Q: A loop tryptophan stands out at the nanobody's site on the regulatory protein RecX. How does the nanobody meet it?

Here is the RecX target: MKKQKLDPLDRAALMRVAVDLLSRREYSRQELWRKLSPRAADTADVESVLIDLSERHWQSDERFSESFLRSRVARGHGPVRVRQALREKGIKDELVKQSLDACDQDWYQLASDVAAKKLASLKGEPQDIRAKLYRFLAYRGFSSDQIQTVIERVSIEDTCD

And the starting nanobody: EVQLVESGGGLVQPGGSLRLSCAASGFTYTHSEDSWVRQAPGKGLEWVSYILDSSGSTNYADSVKGRFTISRDNSKNTLYLQMNSLRAEDTASYYCARYVATRLSPFVWGQGTLVTVSS

Predicted starting complex, target first:
Amino acid sequence: MKKQKLDPLDRAALMRVAVDLLSRREYSRQELWRKLSPRAADTADVESVLIDLSERHWQSDERFSESFLRSRVARGHGPVRVRQALREKGIKDELVKQSLDACDQDWYQLASDVAAKKLASLKGEPQDIRAKLYRFLAYRGFSSDQIQTVIERVSIEDTCD
Amino acid sequence: EVQLVESGGGLVQPGGSLRLSCAASGFTYTHSEDSWVRQAPGKGLEWVSYILDSSGSTNYADSVKGRFTISRDNSKNTLYLQMNSLRAEDTASYYCARYVATRLSPFVWGQGTLVTVSS
Repeated sequence: MKKQKLDPLDRAALMRVAVDLLSRREYSRQELWRKLSPRAADTADVESVLIDLSERHWQSDERFSESFLRSRVARGHGPVRVRQALREKGIKDELVKQSLDACDQDWYQLASDVAAKKLASLKGEPQDIRAKLYRFLAYRGFSSDQIQTVIERVSIEDTCD
Repeated sequence: EVQLVESGGGLVQPGGSLRLSCAASGFTYTHSEDSWVRQAPGKGLEWVSYILDSSGSTNYADSVKGRFTISRDNSKNTLYLQMNSLRAEDTASYYCARYVATRLSPFVWGQGTLVTVSS
């Protein structure tokens, strides 16, 4: 239910807002739904706009997923976190899997790179450092296998001092 | 009621120029915001430029700033986009749009005109 103090948007205004958003970056269908629905006079108009945008290929969950995944990889996020974030954006499980499979990302190498950067800032006893690094990589969304592989290599080679 | 028709697209070599036109027909509205938006093949939508009827204020996407100029001829009810120093990445379907800031006025789009920048 829209607040009475806000001027609700008709279909044309909803389309204008949606096109403005899409002209600046990719959006998922669910992202646009969440942004438009609170402002709509009639949420049926939001559905109509989203169908129209998809039919015109101005909105695409596939393009959004590819763009979003690349952005999160660049921030050093692992596949567990990326999968959860895509689902939160309304991307269906089949497309989430397709996007992760298609990205050709070496997740073990990314985990190693992220760990190396974080390790430079960690202090303490070797076991404390390993525990902190594990928690950090888990927070970044790497899998247990990826984290264990990285931790084992770091533990063998890292602490001469 | 209001229709927008784009024209002026075509094939041009890198470094070349084109002028796009967007002729509006039907009832003439005041206080409109007129825009150019483009979509490259297989890509999403990209805002290019707008012009406000009320102030004549213009704005441009960083990707085209300095190369493209939006203008409007109110006597002909026609929007223009002058495109200079064209690059391959400017290849796209270009759409004009008109928005009138009232609850009852429609948001109107043209059908698009294709610009191909290729040697």

A: Structures and binding effects alike come from computation, not measurement. Numbering runs sequentially along each chain, without an antibody scheme. The binder's framework residues Leu45, Tyr95 and Trp109 gather against that tryptophan, RecX Trp58. Its CDR3 lies against a target helix, where Arg16 forms a salt bridge with Glu33 of CDR1.

Q: In CDR3, Leu104 grazes target Asp10 and Ser105 grazes target Ala12. Would ordering L104P with S105M give me a better binder?

A: Yes, a better binder is predicted, and this becomes the parent sequence. Pro104 has no steady contact and Met105 only brushes Ala12, so contacts don't explain the gain. Proline may stiffen the loop, but neither swap can be credited alone.

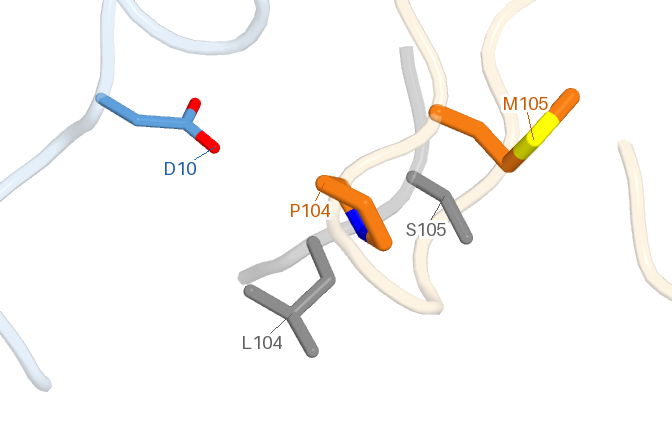
L104P and S105M near target Asp10, with old side chains gray, new ones orange and target residues blue. These views use one predicted model apiece and draw its polar contacts as dashes; some don't hold up in repeat predictions, and the text doesn't count them.

Q: CDR3's Pro106 brushes target Ala12, while Phe107 rests against target Ala12, Met15 and Arg16. Could P106M with F107W give a tighter hold?

A: No, the predicted hold is far looser. No reliable pose emerges, so the new contacts are unknown. Added bulk or the loss of proline's rigidity could be responsible.

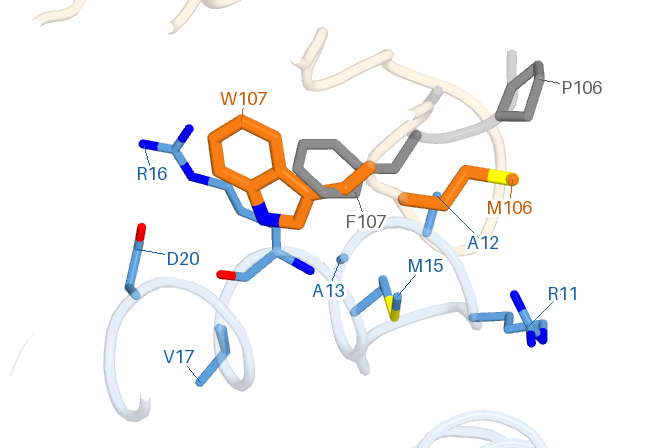
P106M and F107W laid onto the earlier pose, near target Ala12, Met15 and Arg16.

Q: Val100 in CDR3 has no steady target contact. Does V100G reduce affinity?

A: No, it raises predicted affinity and joins the parent sequence. Gly100 makes no lasting contact either, so the benefit may be indirect, perhaps through backbone angles that valine disfavors.

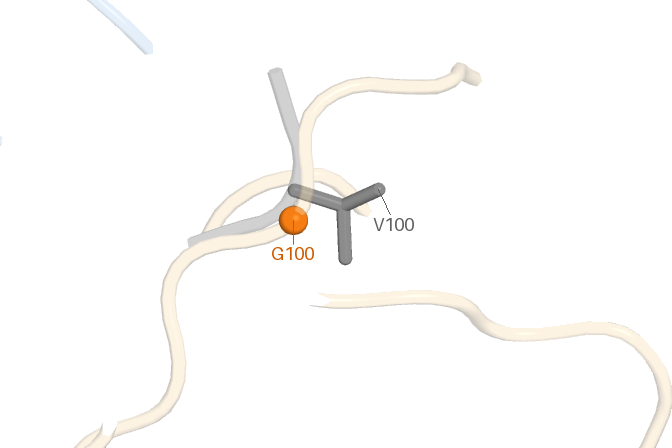
V100G, with no target residue close enough to draw.

Q: His31 in CDR1 also lacks a steady partner. Should H31S go into affinity maturation?

A: It's optional; modelled binding seems unaffected, and the parent sequence keeps histidine. Serine doesn't engage RecX either, which probably explains the indifference.

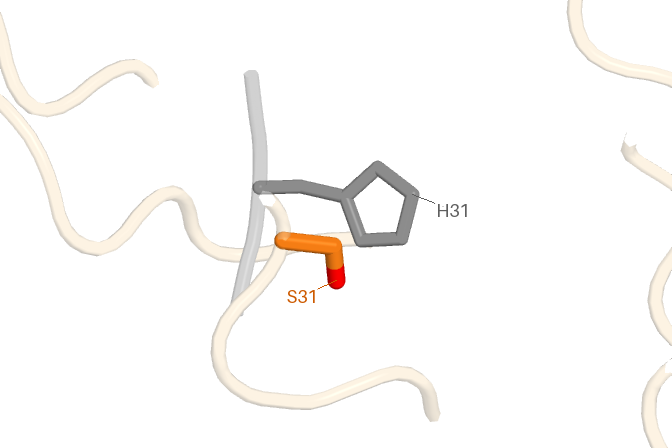
H31S, with no target residue within drawing range.

Q: In CDR3, Tyr99 lies against target Arg16, and Arg103 forms a salt bridge with target Asp10. Would Y99F with R103D give me a better binder?

A: No, a far worse one is predicted. Phe99 still meets Arg16, but Asp103 loses the bridge. Placing a negative charge near Asp10 is the likelier culprit, though the missing tyrosine hydroxyl may contribute.

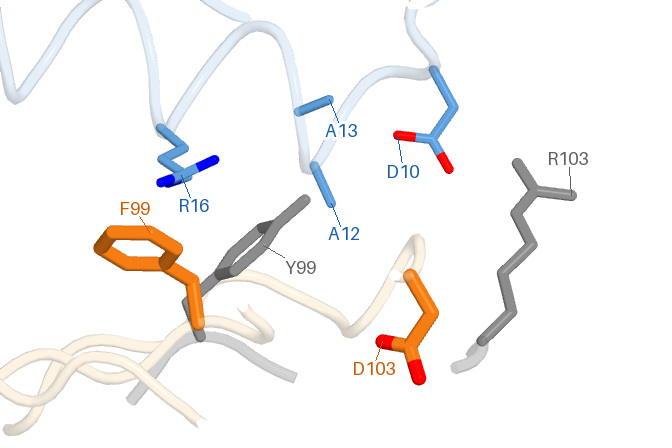
Y99F and R103D, with target Asp10 and Arg16.

Q: The binder's Phe107 now sits against target Ala12, Met15, Arg16 and Val19. Could F107D tighten the hold?

A: Yes, the computed hold is far tighter, and the swap enters the parent sequence. Asp107 stays against Ala12 and forms a salt bridge with target Arg11, while binder Glu33 loses its bridge to Arg16. The new charge pair apparently suits this arginine-bearing helix better than the ring's broad packing.

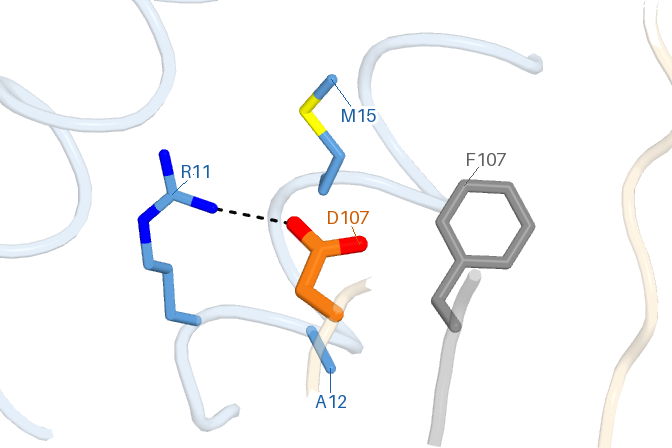
F107D, with the old binder laid onto the new pose beside target Arg11, Ala12 and Met15.

Q: With Asp107 paired to target Arg11 and touching Ala12, does D107Q reduce affinity?

A: Yes, predicted affinity falls sharply, and no trustworthy pose remains. Glutamine is longer and neutral, which suggests that polarity alone is not enough here.

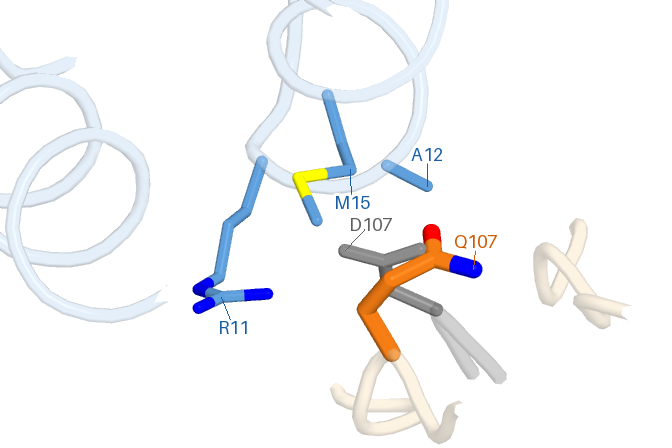
D107Q, with target Arg11, Ala12 and Met15.

Q: The binder's Tyr99 now only skims target Arg16. Should Y99W go into maturation?

A: It's optional; predicted binding is about the same, so tyrosine stays. The larger ring settles against target Ala13 and Arg16, but that added contact brings no evident benefit.

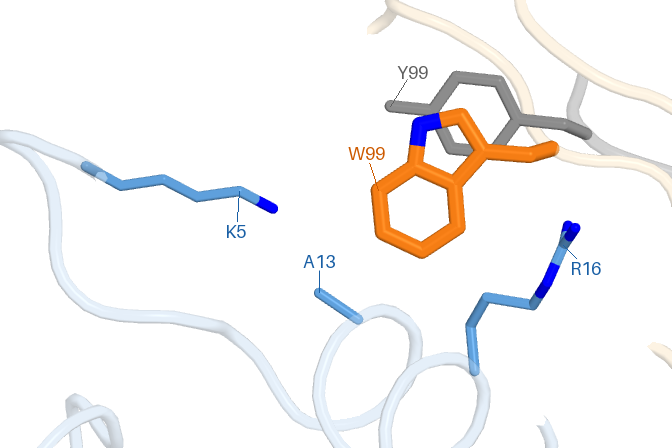
Y99W, with target Lys5, Ala13 and Arg16.

Q: Val108 in CDR3 has no stable contact with RecX. Would ordering V108R improve on what I have?

A: No, expect a worse binder. Arg108 grazes target Arg56. Binder Trp109 gains packing and a backbone hydrogen bond with Arg56, and binder Glu33 regains its bridge to target Arg16. Repulsion between Arg108 and Arg56 might outweigh those gains.

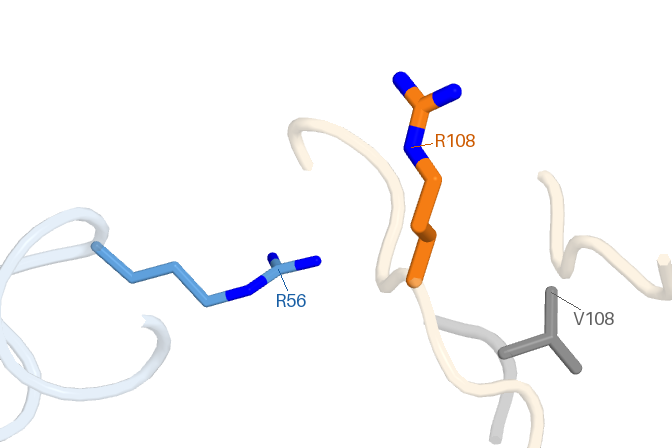
V108R, with the old binder laid onto the new pose near target Arg56.

Q: Binder Tyr99 skims target Arg16, and Asp107 bridges to target Arg11. Could Y99E with D107F strengthen the hold?

A: No, the modelled hold is far looser, with no dependable pose. Restoring phenylalanine removes the charge that pairs with Arg11, a plausible cause, although the glutamate's share can't be separated.

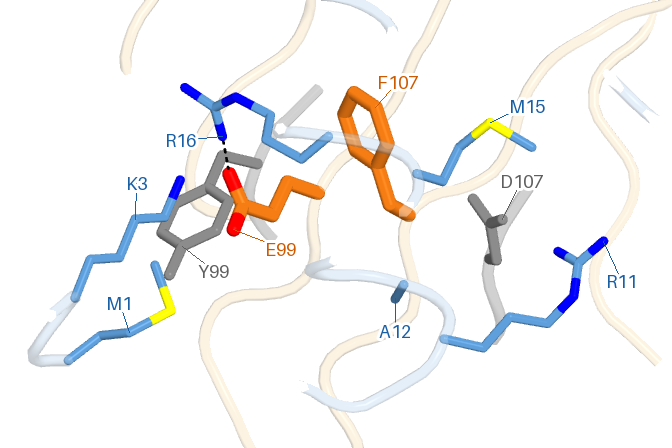
Y99E and D107F, with target residues including Arg11, Ala12, Met15 and Arg16.

Q: Back at binder Val108, which has no steady partner, does V108I reduce affinity?

A: No, computed affinity stays about level, and valine remains. Isoleucine is a similar branched, hydrophobic residue and likewise finds no lasting contact.

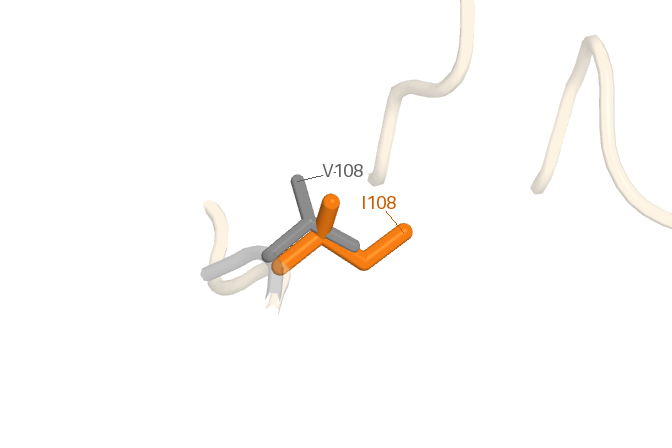
V108I, with no target residue near enough to show.

Q: Should D107N with V108L go into maturation? It replaces the binder's partner for target Arg11 and Ala12, plus the unengaged valine.

A: No; it seems to undermine predicted binding. Asn107 merely brushes Ala12, and Leu108 has no steady contact. Binder Trp109 loses target Met15, though binder Glu33 recovers its bridge to target Arg16. Asparagine has nearly aspartate's shape, so lost charge is the likely cause, with leucine's part unresolved.

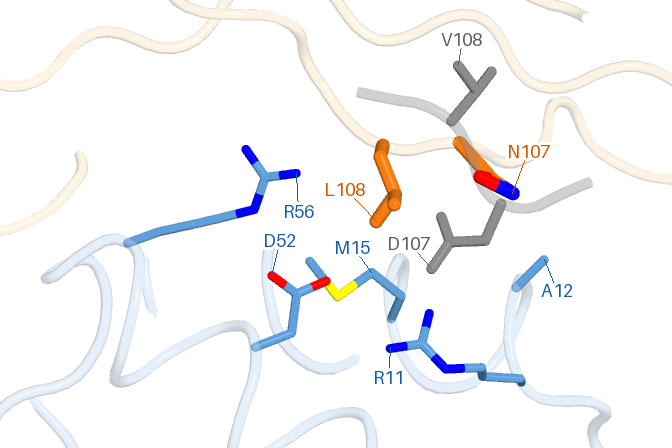
D107N and V108L, with target Arg11, Ala12, Met15, Asp52 and Arg56.

Q: Ala97, at the start of CDR3, lightly touches target Arg16, while Asp107 holds target Arg11. Would A97V with D107N make a better binder?

A: No, a much worse one is predicted, and its placement on RecX is uncertain. Asparagine again cannot form the salt bridge, and valine may add a penalty of its own.

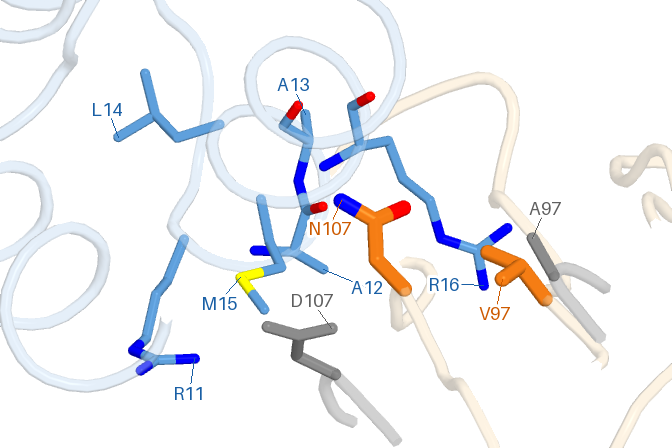
A97V and D107N laid onto the earlier pose, near target Arg11, Ala12, Met15 and Arg16.

Q: Arg98 in CDR3 just reaches target Arg16. Could R98Y give a tighter hold?

A: No, the predicted hold stays similar, and the parent sequence keeps arginine. Tyr98 makes a backbone hydrogen bond with Arg16, apparently too small a gain to matter.

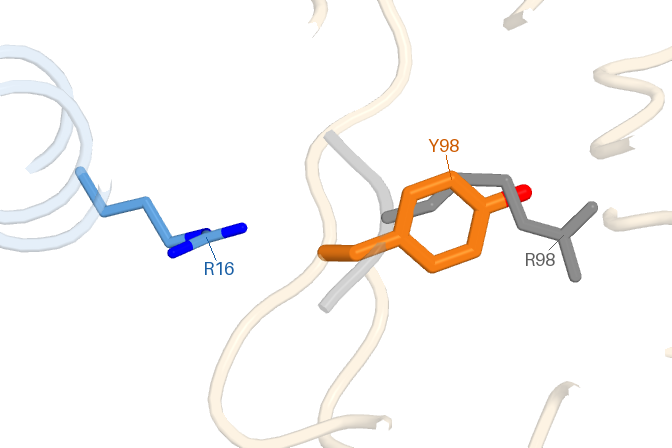
R98Y beside target Arg16.

Q: Binder Ala97 and Arg98 both graze target Arg16. Does A97I with R98G reduce affinity?

A: No, modelled affinity is essentially unchanged, and neither swap is kept. Ile97 leans on target Val19, Gly98 has no steady contact, and binder Gly44 loses its backbone hydrogen bond to target Glu26. The gains and losses may cancel.

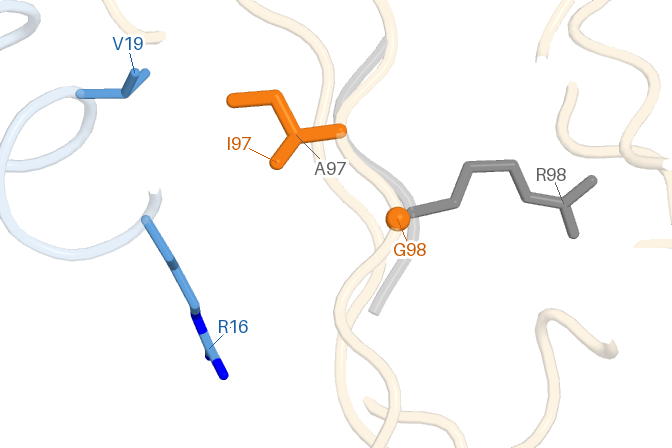
A97I and R98G, with target Arg16 and Val19.

Q: Given Ala97's slight contact with target Arg16 and Val108's lack of a partner, should A97V with V108G go into maturation?

A: No; it seems to weaken computed binding. Neither new residue engages RecX steadily, and binder Asp107 no longer rests on target Ala12. Glycine might loosen the loop beside that aspartate, but the valine could also contribute.

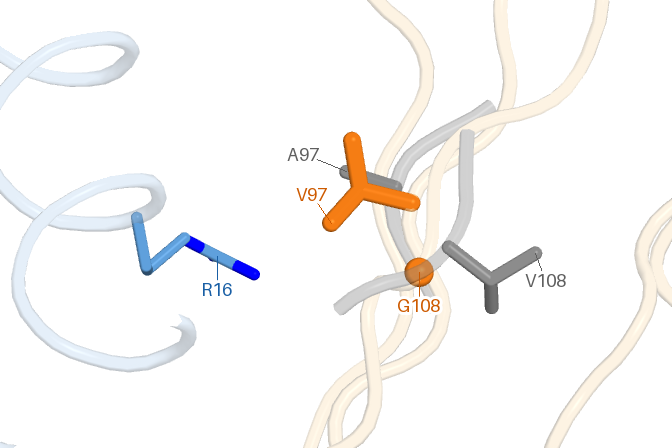
A97V and V108G, with target Arg16.

Q: Would ordering Y99K, replacing the tyrosine that skims target Arg16, give me a better binder?

A: No, the prediction is a worse binder. Lys99 lies against Arg16, bringing two positive side chains together, which probably costs more than the contact earns.

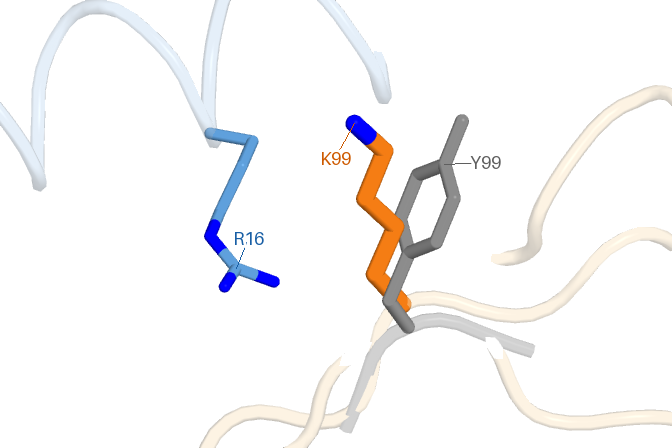
Y99K beside target Arg16.

Q: Binder Met105 brushes target Ala12, and Asp107 engages target Arg11 and Ala12. Could M105L with D107M tighten the hold?

A: No, a far looser hold is expected. Leu105 still brushes Ala12, but Met107 rests on target Arg16 with no bridge to Arg11, and binder Trp109 loses target Met15. This fits a need for aspartate's charge, although the swaps aren't separated.

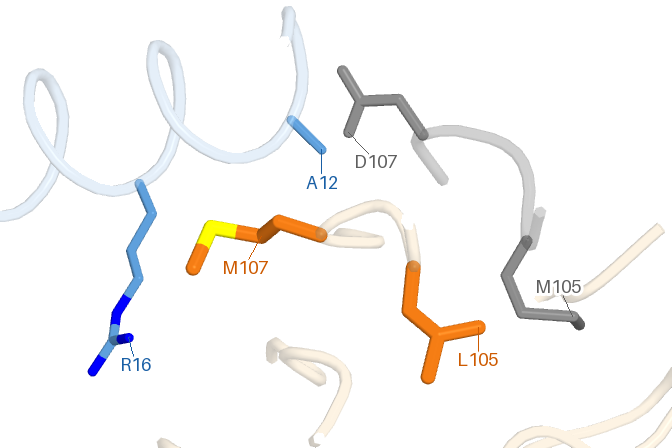
M105L and D107M, with the old binder laid onto the new pose near target Ala12 and Arg16.

Q: Which design comes out best overall?

A: The one carrying V100G, L104P, S105M and F107D. Its predicted binding is far better than the starting nanobody's, and its interface is modelled with confidence.

Its sequence is: EVQLVESGGGLVQPGGSLRLSCAASGFTYTHSEDSWVRQAPGKGLEWVSYILDSSGSTNYADSVKGRFTISRDNSKNTLYLQMNSLRAEDTASYYCARYGATRPMPDVWGQGTLVTVSS

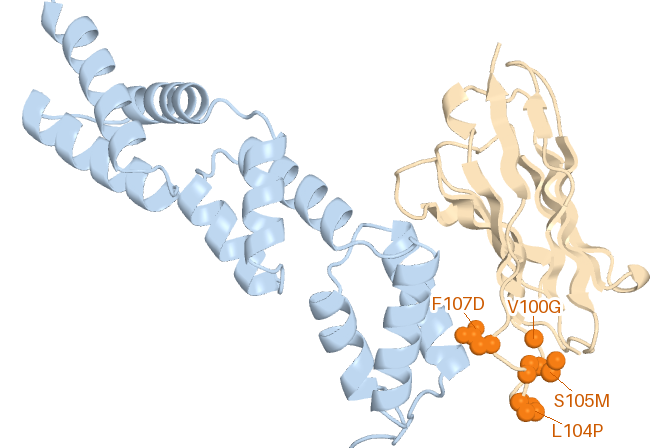
The whole final complex, with the target pale blue, the binder pale orange and side chains that differ from the start as orange spheres.

Q: So what does RecX want from a binder?

A: The predictions favor a hydrophobic framework surface paired with one well-placed negative charge. Binder Leu45, Tyr95 and Trp109 meet target Trp58, with Leu45 also covering target Leu22 and Ser23, and Trp109 covering target Met15, Arg16 and Val19. Hydrogen bonds involving backbone atoms link binder Gln39, Gly44 and Trp47 to target His57, Glu26 and Ser23, respectively. No swap probes these positions, so their importance is inferred from structure.

In CDR3, the predictions favor aspartate at 107 facing target Arg11, glycine at 100, and Pro104 together with Met105. Position 99 accepts tyrosine or tryptophan. They argue against replacing Asp107, against positive charges at 99 or 108 near the target's arginines, and against combining Y99F with R103D. Extra contact alone is no assurance of better predicted binding.